Minibinder design against a Caudoviricetes homing endonuclease

The target, a homing endonuclease from unclassified Caudoviricetes, or possibly one domain of it: MIKRCCMNNKIQLTEESYKDNPVLRYNGDKYYIIPNFNQYAISKAGEILNIKRDSTVSTYVGIDNYEHCTLHKKGKKYRKRVHRIMGKVFLGNPPVINHKDGDKSHNHLDNLERSSHQENIQHAYNNGYYQSTYKVVIRCTCKKTNESVVCRSMREAQRYTGVDRHRIKTFLNNTRPNYTNWIFAIV

The starting binder, a helical protein of 86 residues: MEEKIEKHFKEILKNTPKIEDALIIAGAIDNIILAKIFLRLILERPMTKKEFKIFKKSLEYEDVWEYIEEDEELNELYEKKEKEFK

The two are predicted to dock like this:
Amino acid sequence: MIKRCCMNNKIQLTEESYKDNPVLRYNGDKYYIIPNFNQYAISKAGEILNIKRDSTVSTYVGIDNYEHCTLHKKGKKYRKRVHRIMGKVFLGNPPVINHKDGDKSHNHLDNLERSSHQENIQHAYNNGYYQSTYKVVIRCTCKKTNESVVCRSMREAQRYTGVDRHRIKTFLNNTRPNYTNWIFAIV
Amino acid sequence: MEEKIEKHFKEILKNTPKIEDALIIAGAIDNIILAKIFLRLILERPMTKKEFKIFKKSLEYEDVWEYIEEDEELNELYEKKEKEFK
């Protein structure tokens, strides 16, 4: 339960409730408490509010083309996809959420819809795109040791390998020869 | 159909010996049903006590513990591992 003393004059309680939580107002928009992350709320436009800090949470687009954010709870970081939060808050937490315009980073509620479980699995099978439904991380393998690590981004892969992230992109796209000590693959 | 997906996931896991890396992949799969299949395959592998401690931490960090908590089959597999290492 959010206490009044933890809010300043920018965040206001409304008289409305949603799924047993108060609905908040911030800069003219309504925000809905995120389940299991009660220090945060999300708007129907997909904007995330840090209630305690009275500010919005930054997002970024990952290599999977989804919009991501990082939420904190009890001193730990949680990487979240914004559309999954939208699904949990507004759409009954369906196993698959489709982006109507095909842009995986456009997370306003009007652009999101539930998808059936069977249609999604059947589609992946029928089209032979098994890897395309889960090709979202980069495996970096050392050519000398054959040891590997899995990275969530090109910046993380750069940090681990020392290879410039723009060069990693060229190696993944097969547009330039790879003379580094590392093999890069999207997994 | 589901068997072909599992075969592919097993090949990915064969090339992913570190538990924390396997959980990064699980958390990155957007389709919850596919993510649960991947988690089941991880839980069906033998784990050392050290690996299970890493597994528990990774579940929280990759935010996939809900899938185990809410799914009866996954929860049973997890509890079996937990009892094994008490």

In the starting model, binder helix 1 lay along target Tyr125, Tyr130 and Tyr134, and helix 2 covered target Val150. The binder's next loop and helix 3 met target Tyr66, Arg81 and Pro95, while its acidic residues farther along faced target lysines and Arg152. All structures and effects on binding here are computed estimates, not measurements. Each variant was built on the working design, the best one up to that point.

Variant 1. Asn15 to Met with Asp30 to Tyr was likely, relative to the starting design, very detrimental to binding. No reliable pose emerged. In helix 1, Asn15 had hydrogen-bonded to target Arg139 through its backbone. Asp30, in the loop, had formed a salt bridge with target Arg81 and hydrogen bonds to Tyr66 and His83. Losing that charge was the more plausible cause, though it was not isolated.

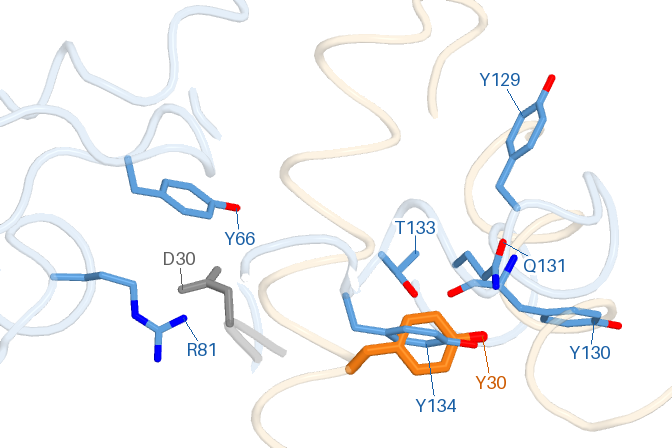
Asp30 to Tyr, laid onto the earlier pose near target Tyr66 and Arg81, with the old side chain gray, the new one orange and target residues blue. Dashes in these pictures mark polar contacts in a single prediction; a bond that most other predictions lack is treated as absent in the text.

Variant 2. Asn15 to Gln, Ala28 to Ile and Glu66 to Arg, when placed in the working design, shifted predicted binding very unfavorably. The binder could not be placed with confidence. Ala28 in helix 2 had sat against target Val136, where isoleucine may have been too bulky. Glu66 in helix 5 had paired with target Lys88, which arginine would be expected to repel.

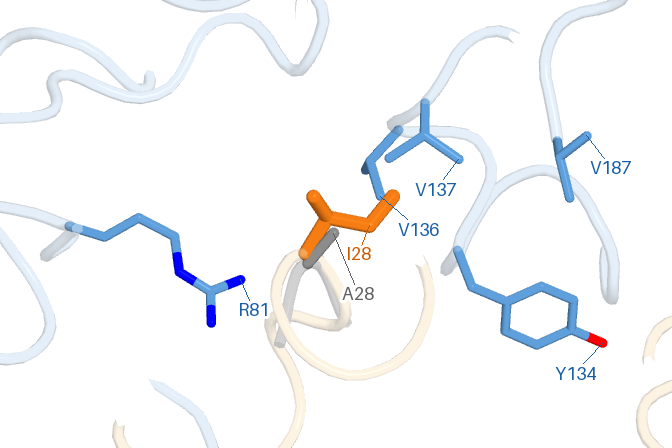
Ala28 to Ile, laid onto the earlier pose near target Arg81, Tyr134 and Val136.

Variant 3. In the Glu62 to Asn variant, predicted recognition of the target was poorer. The neutral amide gave up helix 4's salt bridge with target Arg152 and only grazed that residue. Binder Tyr61 picked up Arg152, but binder Gly27 lost its hydrogen bond to target Arg81. In this pose, the charge pair apparently helped seat the binder.

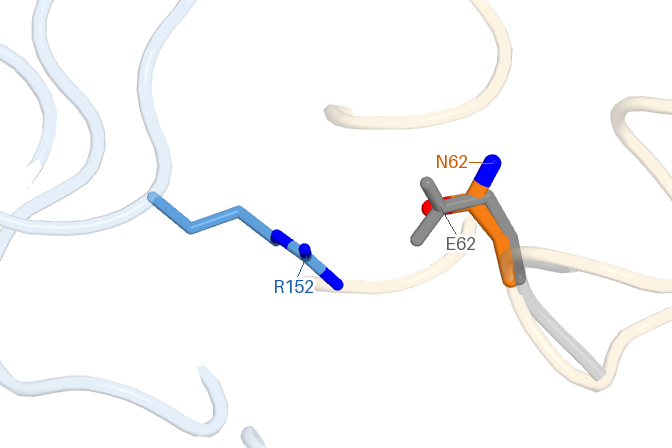
Glu62 to Asn beside target Arg152, with the old binder laid onto the new pose.

Variant 4. Ile12 to Val, Ile29 to Leu and Ile33 to Pro were together likely detrimental to binding. The smaller Val12 in helix 1 lost target Tyr134, whereas Leu29 in the loop kept it. Pro33 in helix 3 still touched target Pro95 but no longer reached His117 or Ile121. Reduced nonpolar contact may explain the result.

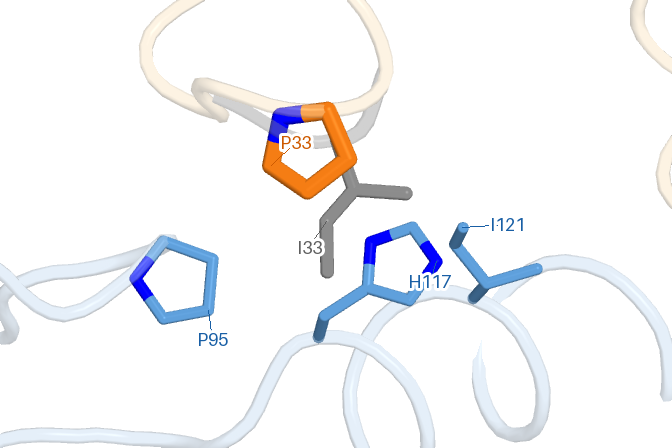
Ile33 to Pro, with target Pro95, His117 and Ile121.

Variant 5. Asp30 to Lys with Tyr61 to Glu moved predicted binding sharply in the unfavorable direction. No dependable pose was found. Tyr61 in helix 4 had only brushed target Lys77 to Arg79. Lys30 put a positive charge where aspartate had paired with target Arg81, making it the likelier culprit.

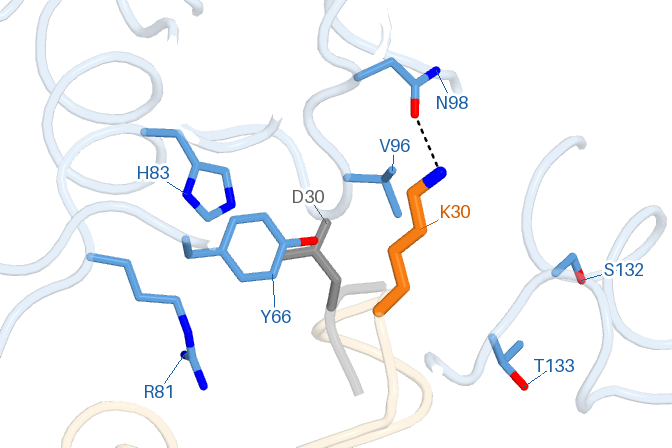
Asp30 to Lys, near target Tyr66, Arg81 and His83.

Variant 6. With Ile29 to Asn, Asp30 to Glu and Glu66 to Gln, predicted recognition was much poorer. The pose was uncertain. Position 30 kept its charge, but Asn29 put a polar group where isoleucine had rested on target Tyr134, and Gln66 could not form a salt bridge with target Lys88. Their separate effects were unknown.

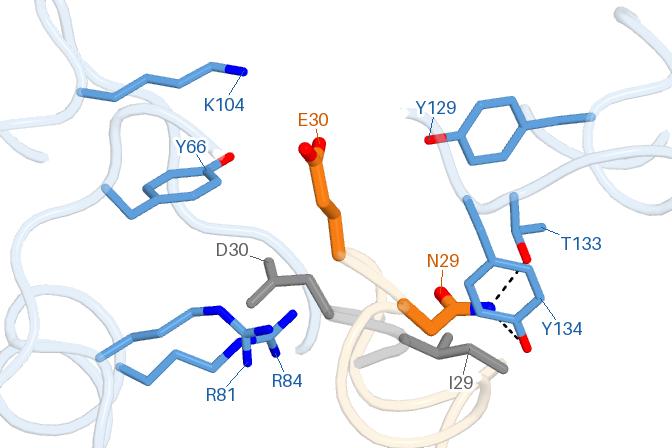
Asp30 to Glu and Ile29 to Asn, near target Tyr66, Arg81 and Tyr134.

Variant 7. Asp30 to Ala alone was likely very harmful to binding. It left no trustworthy pose. A methyl group could replace neither the salt bridge to target Arg81 nor the hydrogen bonds to Tyr66 and His83, which suggested that the carboxylate anchored this loop.

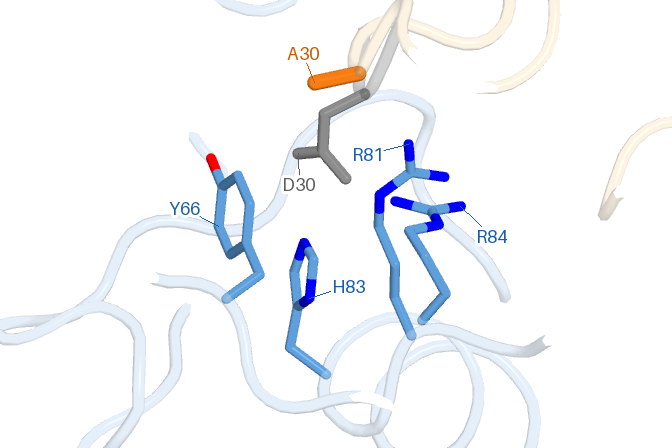
Asp30 to Ala, with target Tyr66, Arg81, His83 and Arg84.

Variant 8. Ile32 to Val, when introduced into the working design, shifted predicted binding very unfavorably. The binder had no well-defined placement. At the start of helix 3, Ile32 had nestled against target Arg84 and Pro95, with a main-chain hydrogen bond to the latter. Valine is only one carbon smaller, so this spot seemed to demand a close fit.

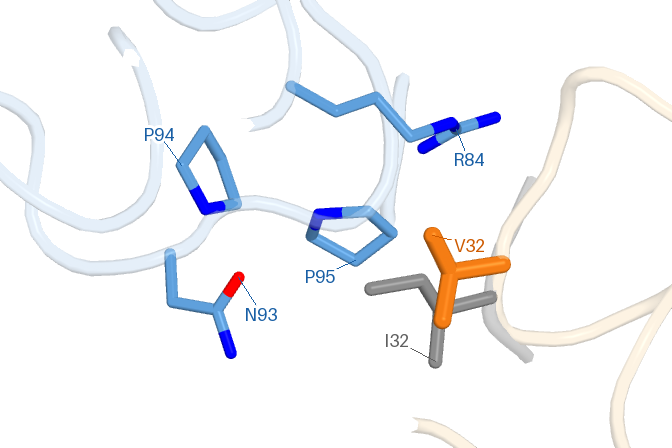
Ile32 to Val, with target Arg84, Pro94 and Pro95.

Variant 9. In the variant with Ala28 to Ser, Asn31 to Ser and Leu34 to Met, predicted recognition was far poorer. No convincing pose resulted. Ala28 and Asn31 had touched target Val136 and Val96 respectively, and serine may have suited these nonpolar partners less well. Leu34 in helix 3 had only skimmed the target.

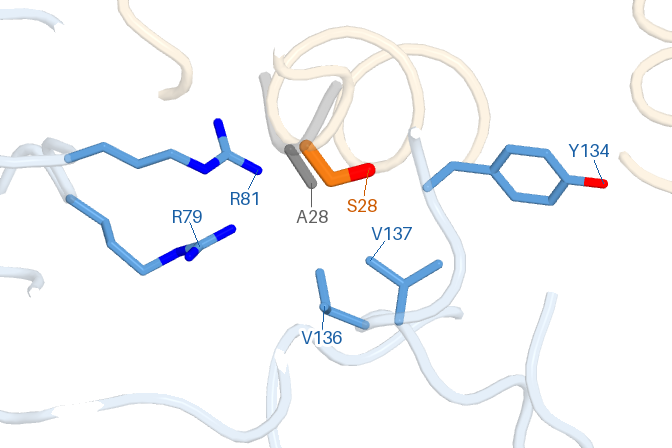
Ala28 to Ser, near target Arg81, Tyr134 and Val136.

Variant 10. Phe9 to Lys with Ile24 to Val was likely, relative to the working design, detrimental to binding. The pose was again unreliable. Phe9 in helix 1 had leaned on target Tyr134, and Ile24 in helix 2 on target Val150 and Arg152. Either substitution could have thinned the nonpolar contact.

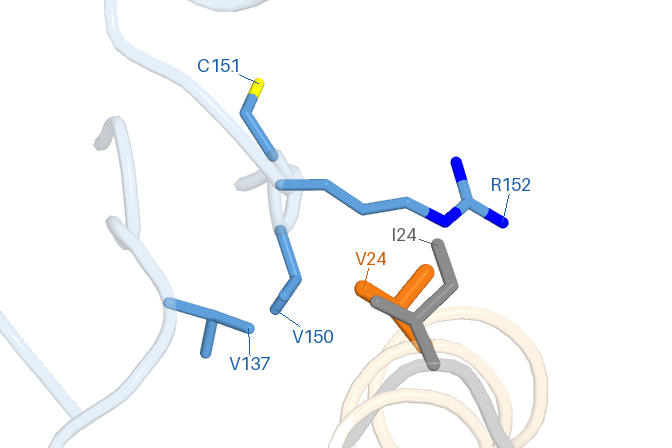
Ile24 to Val, laid onto the earlier pose near target Val150 and Arg152.

Variant 11. Asp30 to Glu with Tyr61 to Glu shifted predicted binding favorably, and both entered the working design. The pose moved. The longer Glu30 kept the hydrogen bond to target Tyr66, gave up the Arg81 salt bridge, and formed backbone hydrogen bonds with target Arg84 and Gln131. Glu61 only grazed target Arg79. Binder helix 1 left target Tyr134 and gained Ala124, Asn127 and Gly128. Neither substitution was isolated, but their earlier appearances in variants 5 and 6 had probably been outweighed by the accompanying changes.

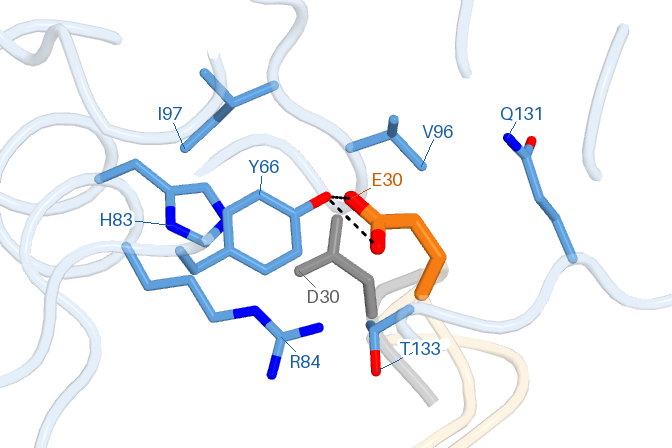
Asp30 to Glu, with target Tyr66, Arg84, Gln131 and Thr133.

Variant 12. With Thr16 to Tyr, Ile32 to Met and Glu60 to Tyr, predicted recognition was much poorer. No credible pose remained. Thr16, in a loop, had hydrogen-bonded to target Arg139, and Glu60 in helix 4 had lain against target Tyr78. Given variant 8, losing isoleucine's branched shape beside target Pro95 was a reasonable suspect.

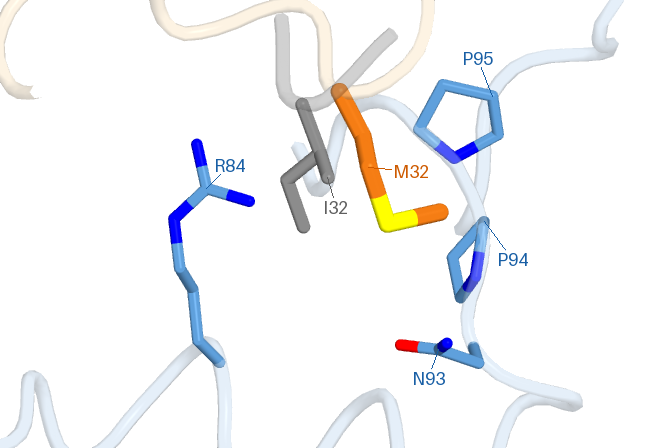
Ile32 to Met, with target Arg84, Pro94 and Pro95.

Variant 13. Glu30 to Leu was likely very detrimental to binding. The binder could not be positioned reliably. Leucine is similar in size but cannot hydrogen-bond to target Tyr66 through its side chain. As with alanine, this pointed to a need for the acidic group.

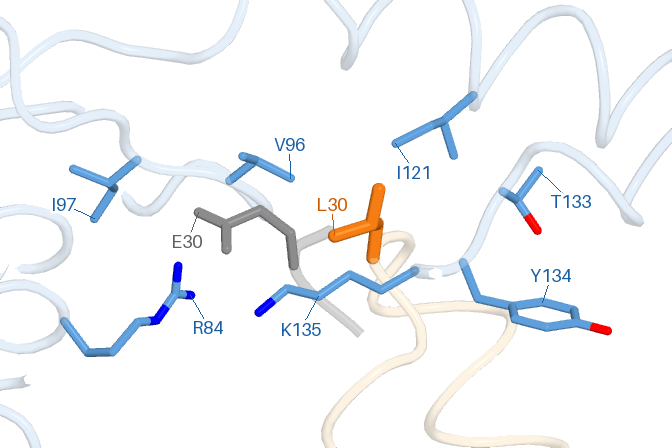
Glu30 to Leu, near target Arg84, Val96 and Thr133.

Variant 14. Glu60 to Arg, when placed in the working design, shifted predicted binding very favorably and was kept. Arg60 retained the contact with target Tyr78, lay along Lys76 and made a main-chain hydrogen bond with Arg79. Elsewhere, binder Glu30 gained a salt bridge with target Lys104, while binder Ala28 lost its hydrogen bonds to Thr133. A closer fit along this target strand apparently outweighed the like charge of Lys76.

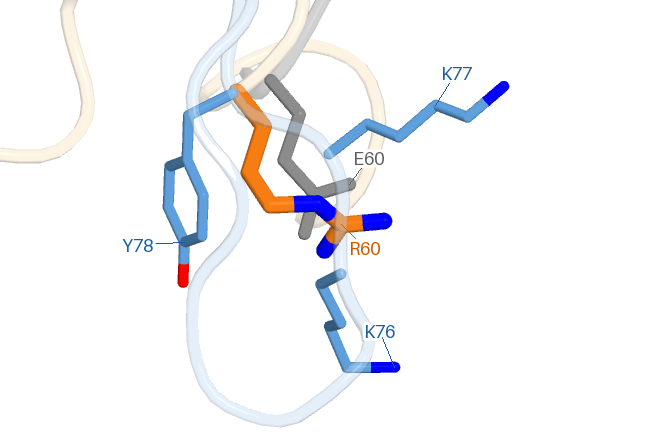
Glu60 to Arg, with target Lys76, Lys77 and Tyr78.

Variant 15. In the variant with Glu62 to Asn, Glu66 to Asp and Glu84 to Lys, predicted recognition was better, and all were carried forward. Asp66 kept the salt bridges to target Lys80 and Lys88 but lost the hydrogen bond to Asn36. Asn62 again gave up target Arg152, and position 84 in helix 6 had no lasting target contact before or after. Binder helix 1 gained contacts with target Asn126, Gly128 and Tyr130, while Glu30 lost Lys104. These contacts did not reveal which substitution helped, or why Asn62 was now tolerated.

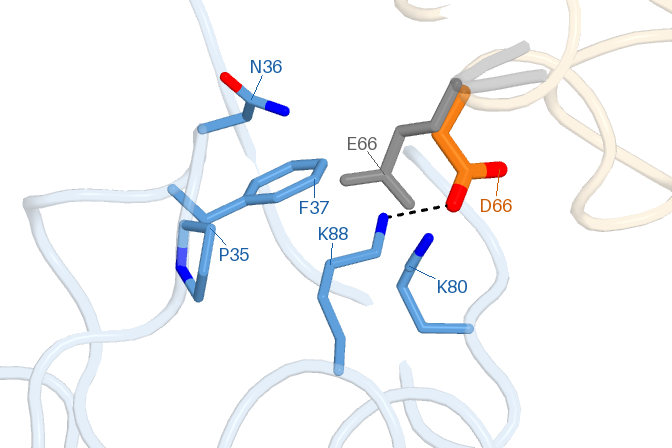
Glu66 to Asp, with target Asn36, Lys80 and Lys88.

Variant 15 was the best design overall, with a confidently modelled interface and far better predicted binding than the start. It carried Asp30 to Glu, Glu60 to Arg, Tyr61 to Glu, Glu62 to Asn, Glu66 to Asp and Glu84 to Lys.

Final sequence: MEEKIEKHFKEILKNTPKIEDALIIAGAIENIILAKIFLRLILERPMTKKEFKIFKKSLRENDVWDYIEEDEELNELYEKKEKKFK

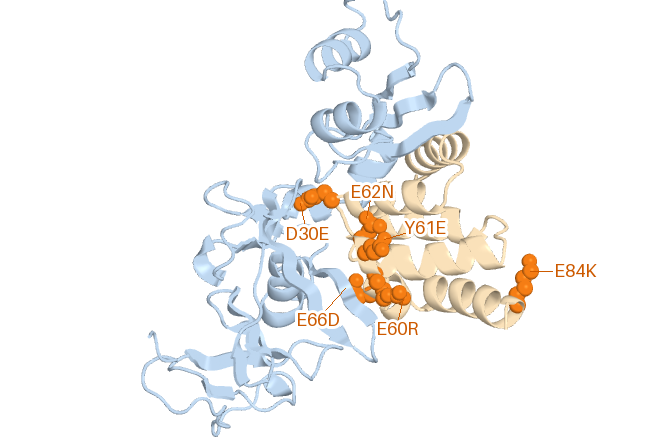
The final complex, with the target pale blue, the binder pale orange and side chains that differ from the start as orange spheres.

The predictions favored an acidic residue at binder position 30, hydrogen-bonded to target Tyr66, and isoleucine at 32 against target Arg84 and Pro95. They also favored arginine at 60, alongside target Lys76 and Tyr78. In the final model, binder Asp63, Asp66 and Glu70 supplied negative charge to target Lys80, Arg81 and Lys88. Nonpolar binder residues carried much of the rest: Phe9, Ile12 and Ile29 on target Tyr130, Ile24 and Ile25 on Val150, and Ile33 and Leu34 on Ile121.

The predictions argued most clearly against removing the acid at binder position 30 or shortening Ile32. Less certainly, because these substitutions came in groups, they disfavored replacing Ala28, shrinking the nonpolar side chains or making them polar, and putting a neutral or positive residue at 66.